# Replacements in a minibinder against [ribosomal protein bS18]-alanine N-acetyltransferase

The target was [ribosomal protein bS18]-alanine N-acetyltransferase from Eubacteriales.

Target sequence: MKWKVRKAALSDLESIVRIDRASHAIPWPQEALGDCITGREAILILVCRQDMPGAPAGFAAGRFLSGEFEILNIAVTPKRRNRGLGHLLMDGLREEAVRRGCHTWILEVREGNLAARHLYESCGFVEVGKRRGYYADTGEAAILMAGRLSGDLEE

Starting minibinder sequence: MLDLIVAMFRRLLSELSNEEGKRRLRSIIERLEEAVENKKFDKEEIKKDLKEVEEILKEYGIKGDWEFY

Predicted starting complex, target first:
């Protein structure tokens, strides 16, 4: 079974909304996801089986800043988790960020989201700070993480 | 590590709306970028700069209890 990453189109929006709703306690509005597909300062990529390009199993969204790429959202459908799809999405975002000339990438993540934090650490992210009490539903901190888009691929 | 902290500060600069806050944060970012470039890391000066960023965010910026490493 081969998995491929590709850019989303607006025709994918319904599938992306379904994955987001299945993956997050507080999913994004459809309009926000659509803006990442169409915005010139944003990107949304999908991971699909090569033989089923219309049936994505995950997505990732980010935005381009001045030399920084910010990861805004990442989700893999629950049935397909722990199969390396998160890493494929991270690799896809890294390629797009490098193509656009970004040098670093950054994100915020719930303190208690240990699976996501593990994924980011495996991609070279480190914690650079936190914002206590950021998530109103749980009172959790937002952990601020950053990594280098090149030069950190070697260990 | 300081280069990654600076990247986060550059992101926070884009979210500030107050011009004095922007000016102060930009000044700190420029100083820290120079330290990274020259590989001249004075721990006490950097620590003071990180604390000043926390104060700027508290005074002019996004509500929250910030801590930078």

All structures here were computed, and every statement about binding is a prediction from a modelled interface, not a measurement.

## Round 1: R10T, R11G and K63R

The starting design served as the template. In the binder's first helix, R10 formed a salt bridge with target E68, while R11 packed against target L65, E70 and I106 and paired with target E70 and E108. Binder loop residue K63 hydrogen-bonded through the backbone to target R131. With R10T, R11G and K63R, the design came out behind in the prediction.

T10 still touched target E68, but G11 scarcely reached the target. Binder R63 added hydrogen bonds to the backbone of target G133 and Y134, which apparently could not make up for the arginines' lost salt bridges.

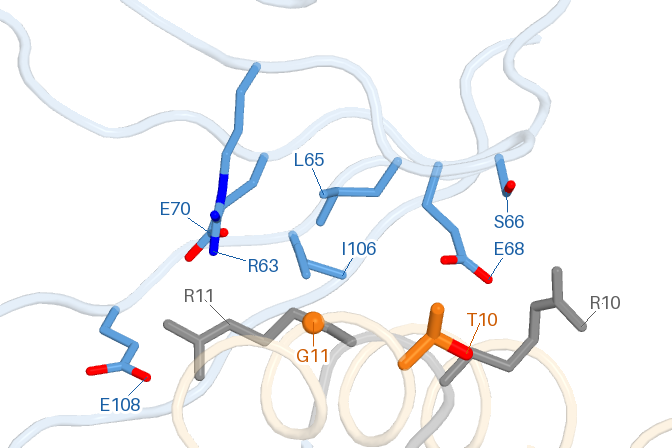
R11G and R10T near target L65, E68, E70, I106 and E108, with old side chains in gray, new ones in orange and target residues in blue. Here and below, any dashes link polar atoms that lie close in one sampled model; only those that persist from model to model count as bonds in the text.

## Round 2: L4V, R10E and K63G

Binder L4, in the first helix, lay against target strand residues A146, G147 and R148. L4V was combined with R10E, at the partner of target E68, and K63G, beside target R131. The modelled interaction became much weaker.

V4 fell short of target R148, G63 made no lasting contact, and E10 put a negative charge beside target E68. Turning attraction into repulsion probably contributed, although its effect was not isolated.

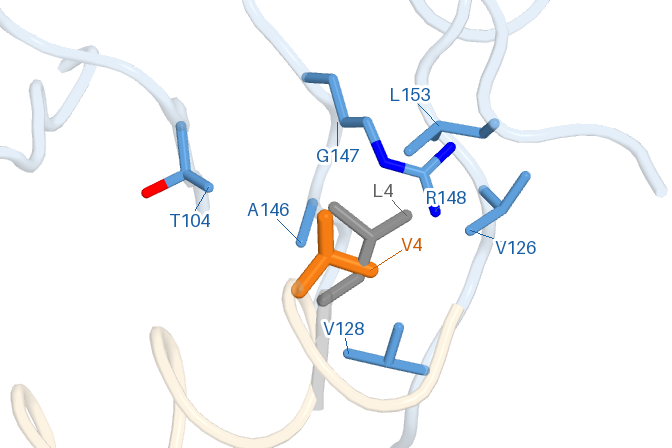
L4V beside target A146, G147 and R148.

## Round 3: M1L, L4P and R11H

The binder's terminal M1 rested on target V126, L4 covered target A146 to R148, and R11 reached target E70 and E108. Together, M1L, L4P and R11H were predicted to be severely damaging.

L1 had no stable contact, and P4 touched only target V126 and A146. H11 retained packing on target L65 and I106 but formed no salt bridge, as expected of a shorter, mostly uncharged side chain.

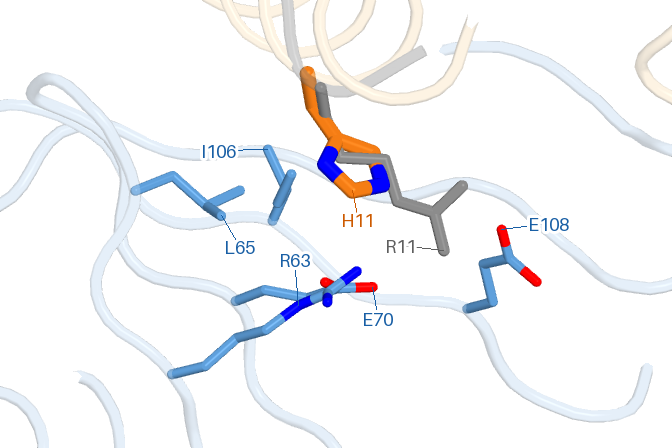
R11H among target R63, L65, E70, I106 and E108.

## Round 4: L4V, R10S and R11K

These replacements altered the helix residues facing target A146 to R148 (L4), E68 (R10), and E70 and E108 (R11). The combination was expected to hurt binding.

K11 preserved the arginine's packing and salt bridges. However, S10 only grazed target E68, and V4 exchanged target R148 for L153. These shortened side chains were the likelier cause, though lysine could not be cleared.

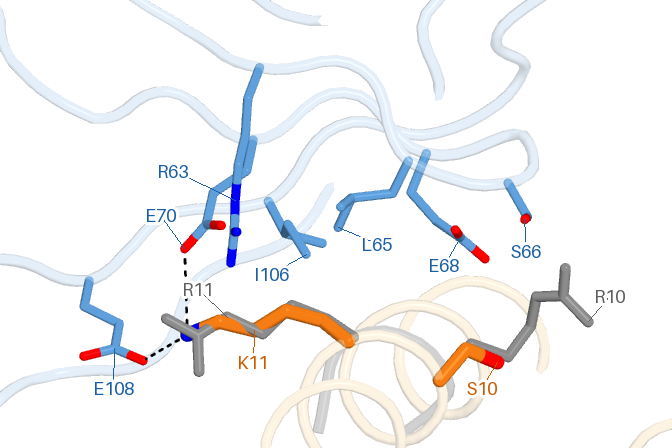
R11K and R10S near target E68, E70, I106 and E108.

## Round 5: L4A, D65H and Y69M

D65, in the binder's strand, paired backbone to backbone with target R132. The terminal Y69 did likewise with target V128 and packed along target E127 to G129. D65H and Y69M, joined by L4A opposite target A146 to R148, were predicted to diminish binding sharply.

The backbone bonds survived, but M69 lost target G129 and A4 only brushed target V128 and A146. Reduced nonpolar packing was a plausible explanation.

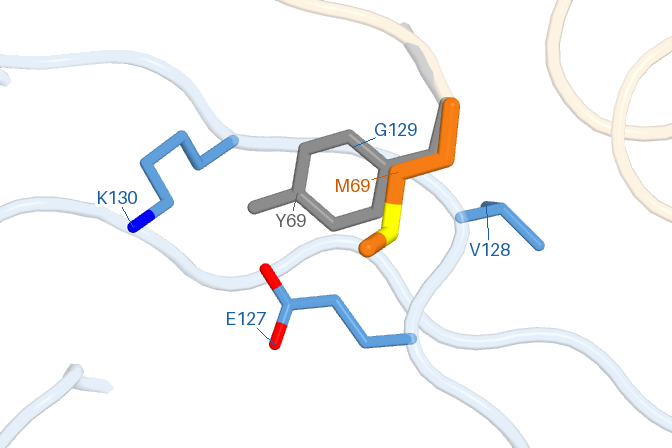
Y69M beside target E127, V128, G129 and K130.

## Round 6: D3E, K63E and E67P

Binder helix residue D3 paired with target R148, and K63 bonded to target R131. In the binder's strand, E67 made a backbone hydrogen bond with target K130 and a salt bridge with target R132. With D3E, K63E and E67P, the modelled interaction weakened.

E3 kept its bridge and E63 formed one with target R132, but P67 merely packed on target V128. Binder D65 switched its backbone partner from target R132 to K130. Proline lacks an amide hydrogen, which probably forced the strand out of register.

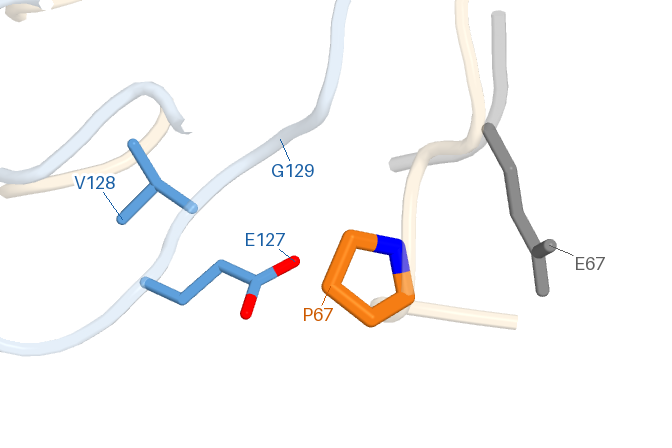
E67P near target E127, V128 and G129, with the old binder superimposed on the new pose.

## Round 7: R11E

Binder R11 bridged to target E70 and E108 but also lay near the like-charged target R63. Reversing its charge with R11E alone put the design behind in the prediction.

E11 kept the packing and paired with target R63, yet lost the original bridges and sat close to target E70. The acidic residues thus seemed to dominate this patch.

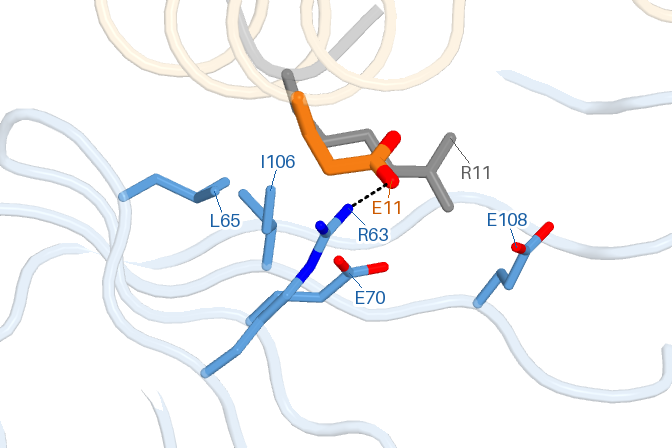
R11E among target R63, L65, E70, I106 and E108.

## Round 8: A7D, R10F and E67D

In the binder's first helix, A7 packed on target T104 and R10 paired with target E68, while strand residue E67 engaged target K130 and R132. A7D, R10F and E67D together were predicted to be highly damaging.

The complex could not be modelled with confidence, so no new contacts could be trusted to explain the result.

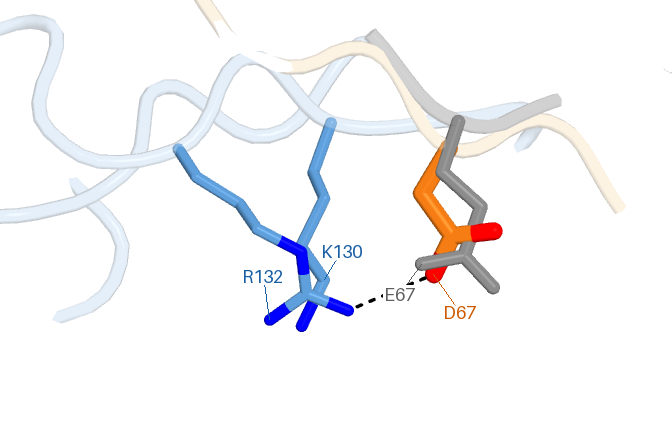
E67D with target K130 and R132.

## Round 9: M8I, E67F and Y69L

Binder M8 extended from the first helix onto a nonpolar patch of target I106, V128 and L144. M8I accompanied E67F and Y69L, at positions running along target E127 to R132. This design fell behind the template in the prediction.

I8 touched the same patch and the backbone pairing held. F67 could not bridge to target R132, however, and L69 lost target G129, suggesting that these side chains mattered beyond their backbone bonds.

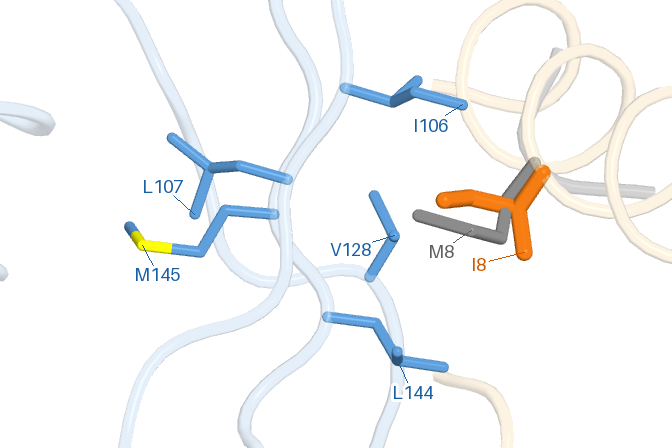
M8I against target I106, V128 and L144.

## Round 10: M1E, I5V and S14L

Binder M1 touched target V126. In the first helix, I5 packed on target V128, and S14 had no consistent contact. M1E, I5V and S14L were predicted to boost binding, and this design became the template.

E1 formed a salt bridge with target R148, V5 stayed on target V128, and L14 packed on target L65. The added charge pair and nonpolar contact could each have helped, evidently outweighing the loss of binder R11's bridge to target E108.

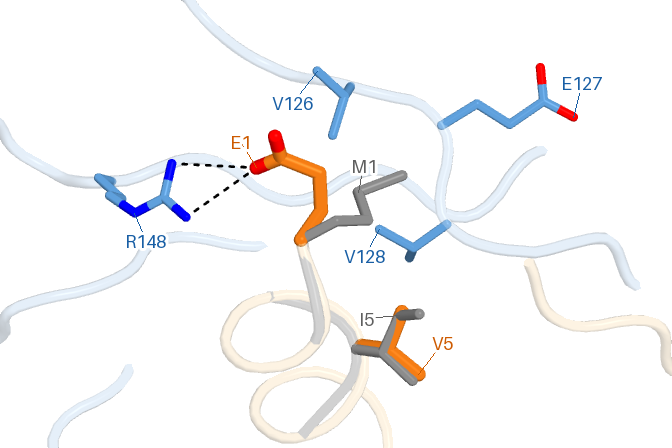
M1E and I5V near target V126, V128 and R148.

## Round 11: V5W, E67Y and Y69Q

Binder V5 rested on target V128, and E67 engaged target K130 and R132. Y69 lay along target E127 to G129, now also hydrogen-bonding to E127. The set V5W, E67Y and Y69Q was expected to hurt binding.

W5 still packed on target V128, but Y67 barely met the target and Q69 lost steady contact. Although binder D65 took over the bridge to target R132, the end of the binder's strand appeared to have come loose.

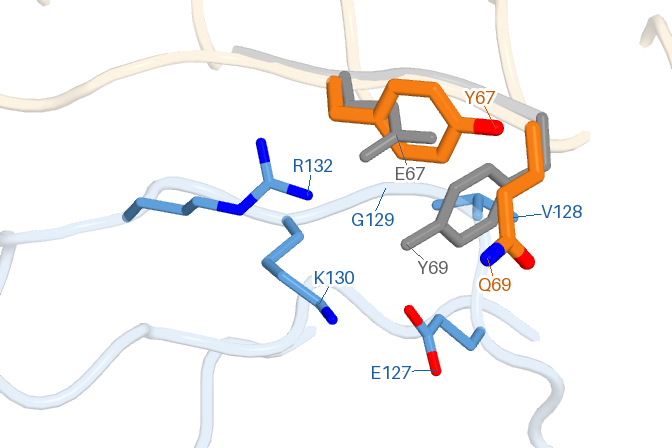
E67Y and Y69Q along target E127 to K130 and R132.

## Round 12: W66F

W66, in the binder's strand, packed against target R131 and L144. With W66F alone, the modelled interaction grew stronger, and the replacement was carried forward.

F66 touched the same residues, so the contacts did not explain the gain. The smaller ring may simply have fitted more comfortably.

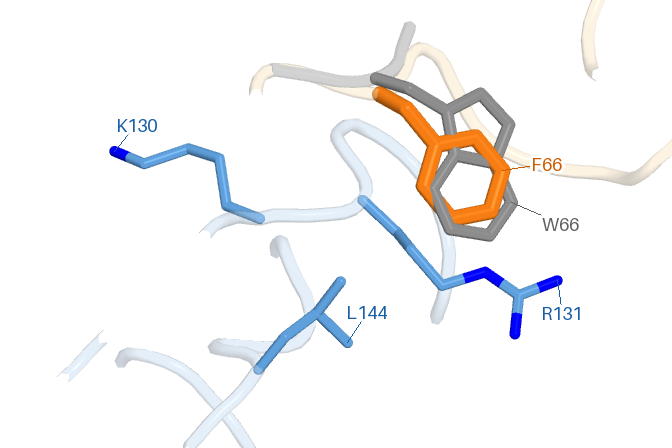
W66F beside target K130, R131 and L144.

## Round 13: A7R

Binder A7 sat against target T104, one helical turn from binder R10. The single replacement A7R was predicted to diminish binding.

R7 formed a salt bridge with target E68, but R10 lost its hold on that residue and its hydrogen bond to the backbone of target S66. The new arginine apparently displaced a better-placed one.

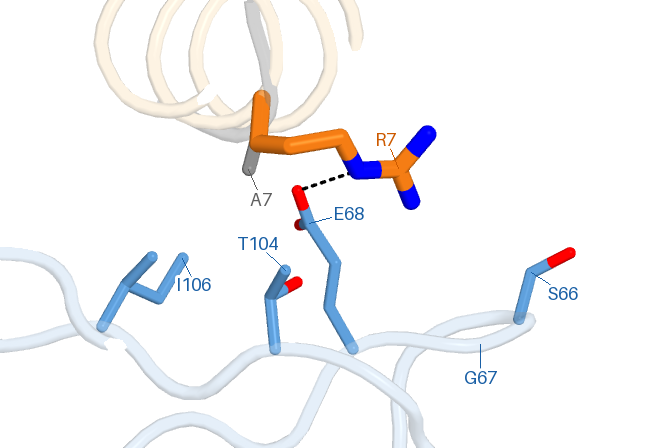
A7R near target S66, E68 and T104.

## Round 14: E45Q

E45, in the binder's third helix, had no regular contact with the target. E45Q was predicted to be tolerated, leaving binding essentially unchanged, and was not adopted in this round.

Q45 also stayed clear of the target, which probably explained why the charge mattered so little.

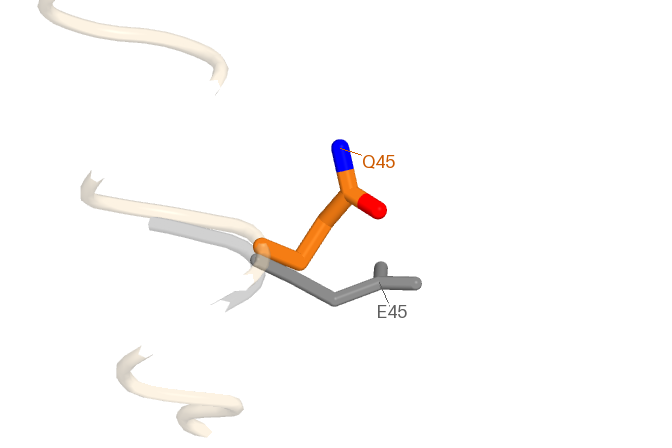
E45Q, with no target residue close enough to be drawn.

## Round 15: D3F, L4F and F66L

Binder D3 paired with target R148, L4 covered target A146 to R148, and F66 packed on target R131 and L144. D3F, L4F and F66L came out behind in the prediction.

F4 spread further, reaching target T104, V126 and V128, but binder V5 and A7 lost their own packing on V128 and T104. F3 gave up the salt bridge, and L66 lost target L144. The extra bulk may have crowded out existing contacts.

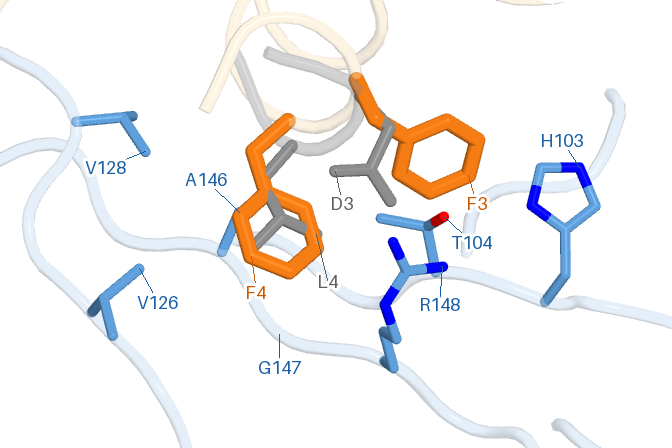
L4F and D3F near target T104, V126, V128 and A146 to R148.

## Round 16: A7V, M8Y and R11L

Along the binder's first helix, A7 faced target T104, M8 covered target I106, V128 and L144, and R11 lay on target L65 and I106 while pairing with E70. With A7V, M8Y and R11L, the modelled interaction became far weaker.

Y8 hydrogen-bonded to target E108 but kept only L144 of the nonpolar patch, and L11 retained only target I106. V7 reached target E68, while binder R10 lost its contacts there. Both packing and charge pairing seemed to have suffered.

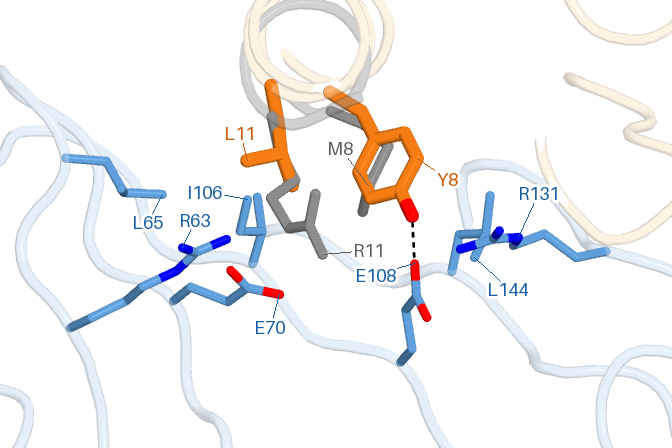
M8Y and R11L near target E70, I106, E108 and L144.

## Round 17: E1D, E45Q and I62V

In this template, binder E1 only skimmed target V126 and R148, E45 lay away from the interface, and loop residue I62 brushed target R131. E1D, E45Q and I62V were predicted to be advantageous and were kept.

D1 formed a salt bridge with target R148, whereas Q45 and V62 added no contacts. Since E45Q alone had been neutral, the new bridge was the likeliest cause, though V62 may have contributed.

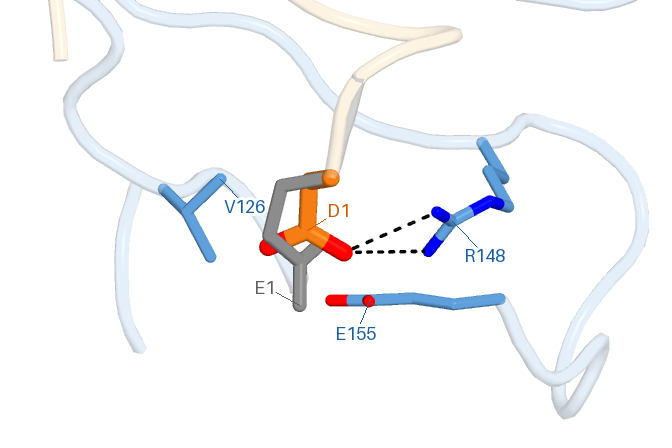
E1D near target V126, R148 and E155.

## The best design and the target's preferences

The round 17 design was the best overall. It differed from the start by M1D, I5V, S14L, E45Q, I62V and W66F, had a confidently modelled interface, and came out far ahead of the start in the prediction.

Final sequence: DLDLVVAMFRRLLLELSNEEGKRRLRSIIERLEEAVENKKFDKEQIKKDLKEVEEILKEYGVKGDFEFY

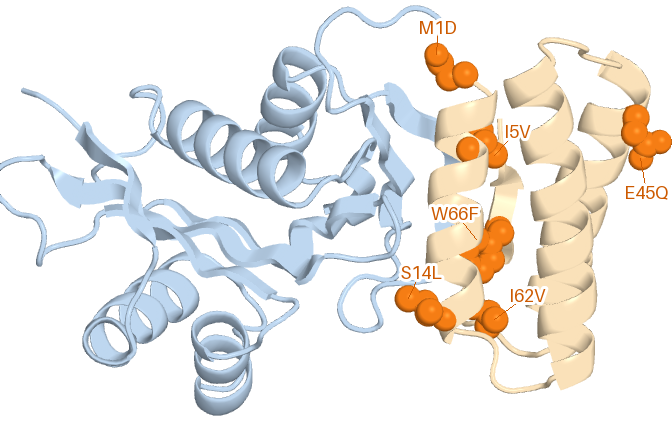
The final complex, with the target in pale blue, the binder in pale orange and side chains that differ from the start as orange spheres.

The predictions favored a binder that combined a helix with a short paired strand. On the helix, they favored acidic residues at positions 1 and 3 for target R148, and arginines at 10 and 11 for target E68 and E70. Position 7 was best left small. Nonpolar L4, V5, M8 and L14 covered target A146, V128, I106, L144 and L65, although their individual contributions were not isolated.

At the binder's other end, the predictions favored backbone pairing of positions 65, 67 and 69 with target R132, K130 and V128. The preferred side chains were phenylalanine at 66 against target R131 and L144, glutamate at 67 for target R132, and tyrosine at 69 along target E127 to G129.

Single replacements argued against a negative charge at binder position 11 and a competing arginine at 7. Combined replacements suggested, less firmly, avoiding proline in the strand, shrinking or enlarging L4, and giving up established salt bridges for uncharged side chains.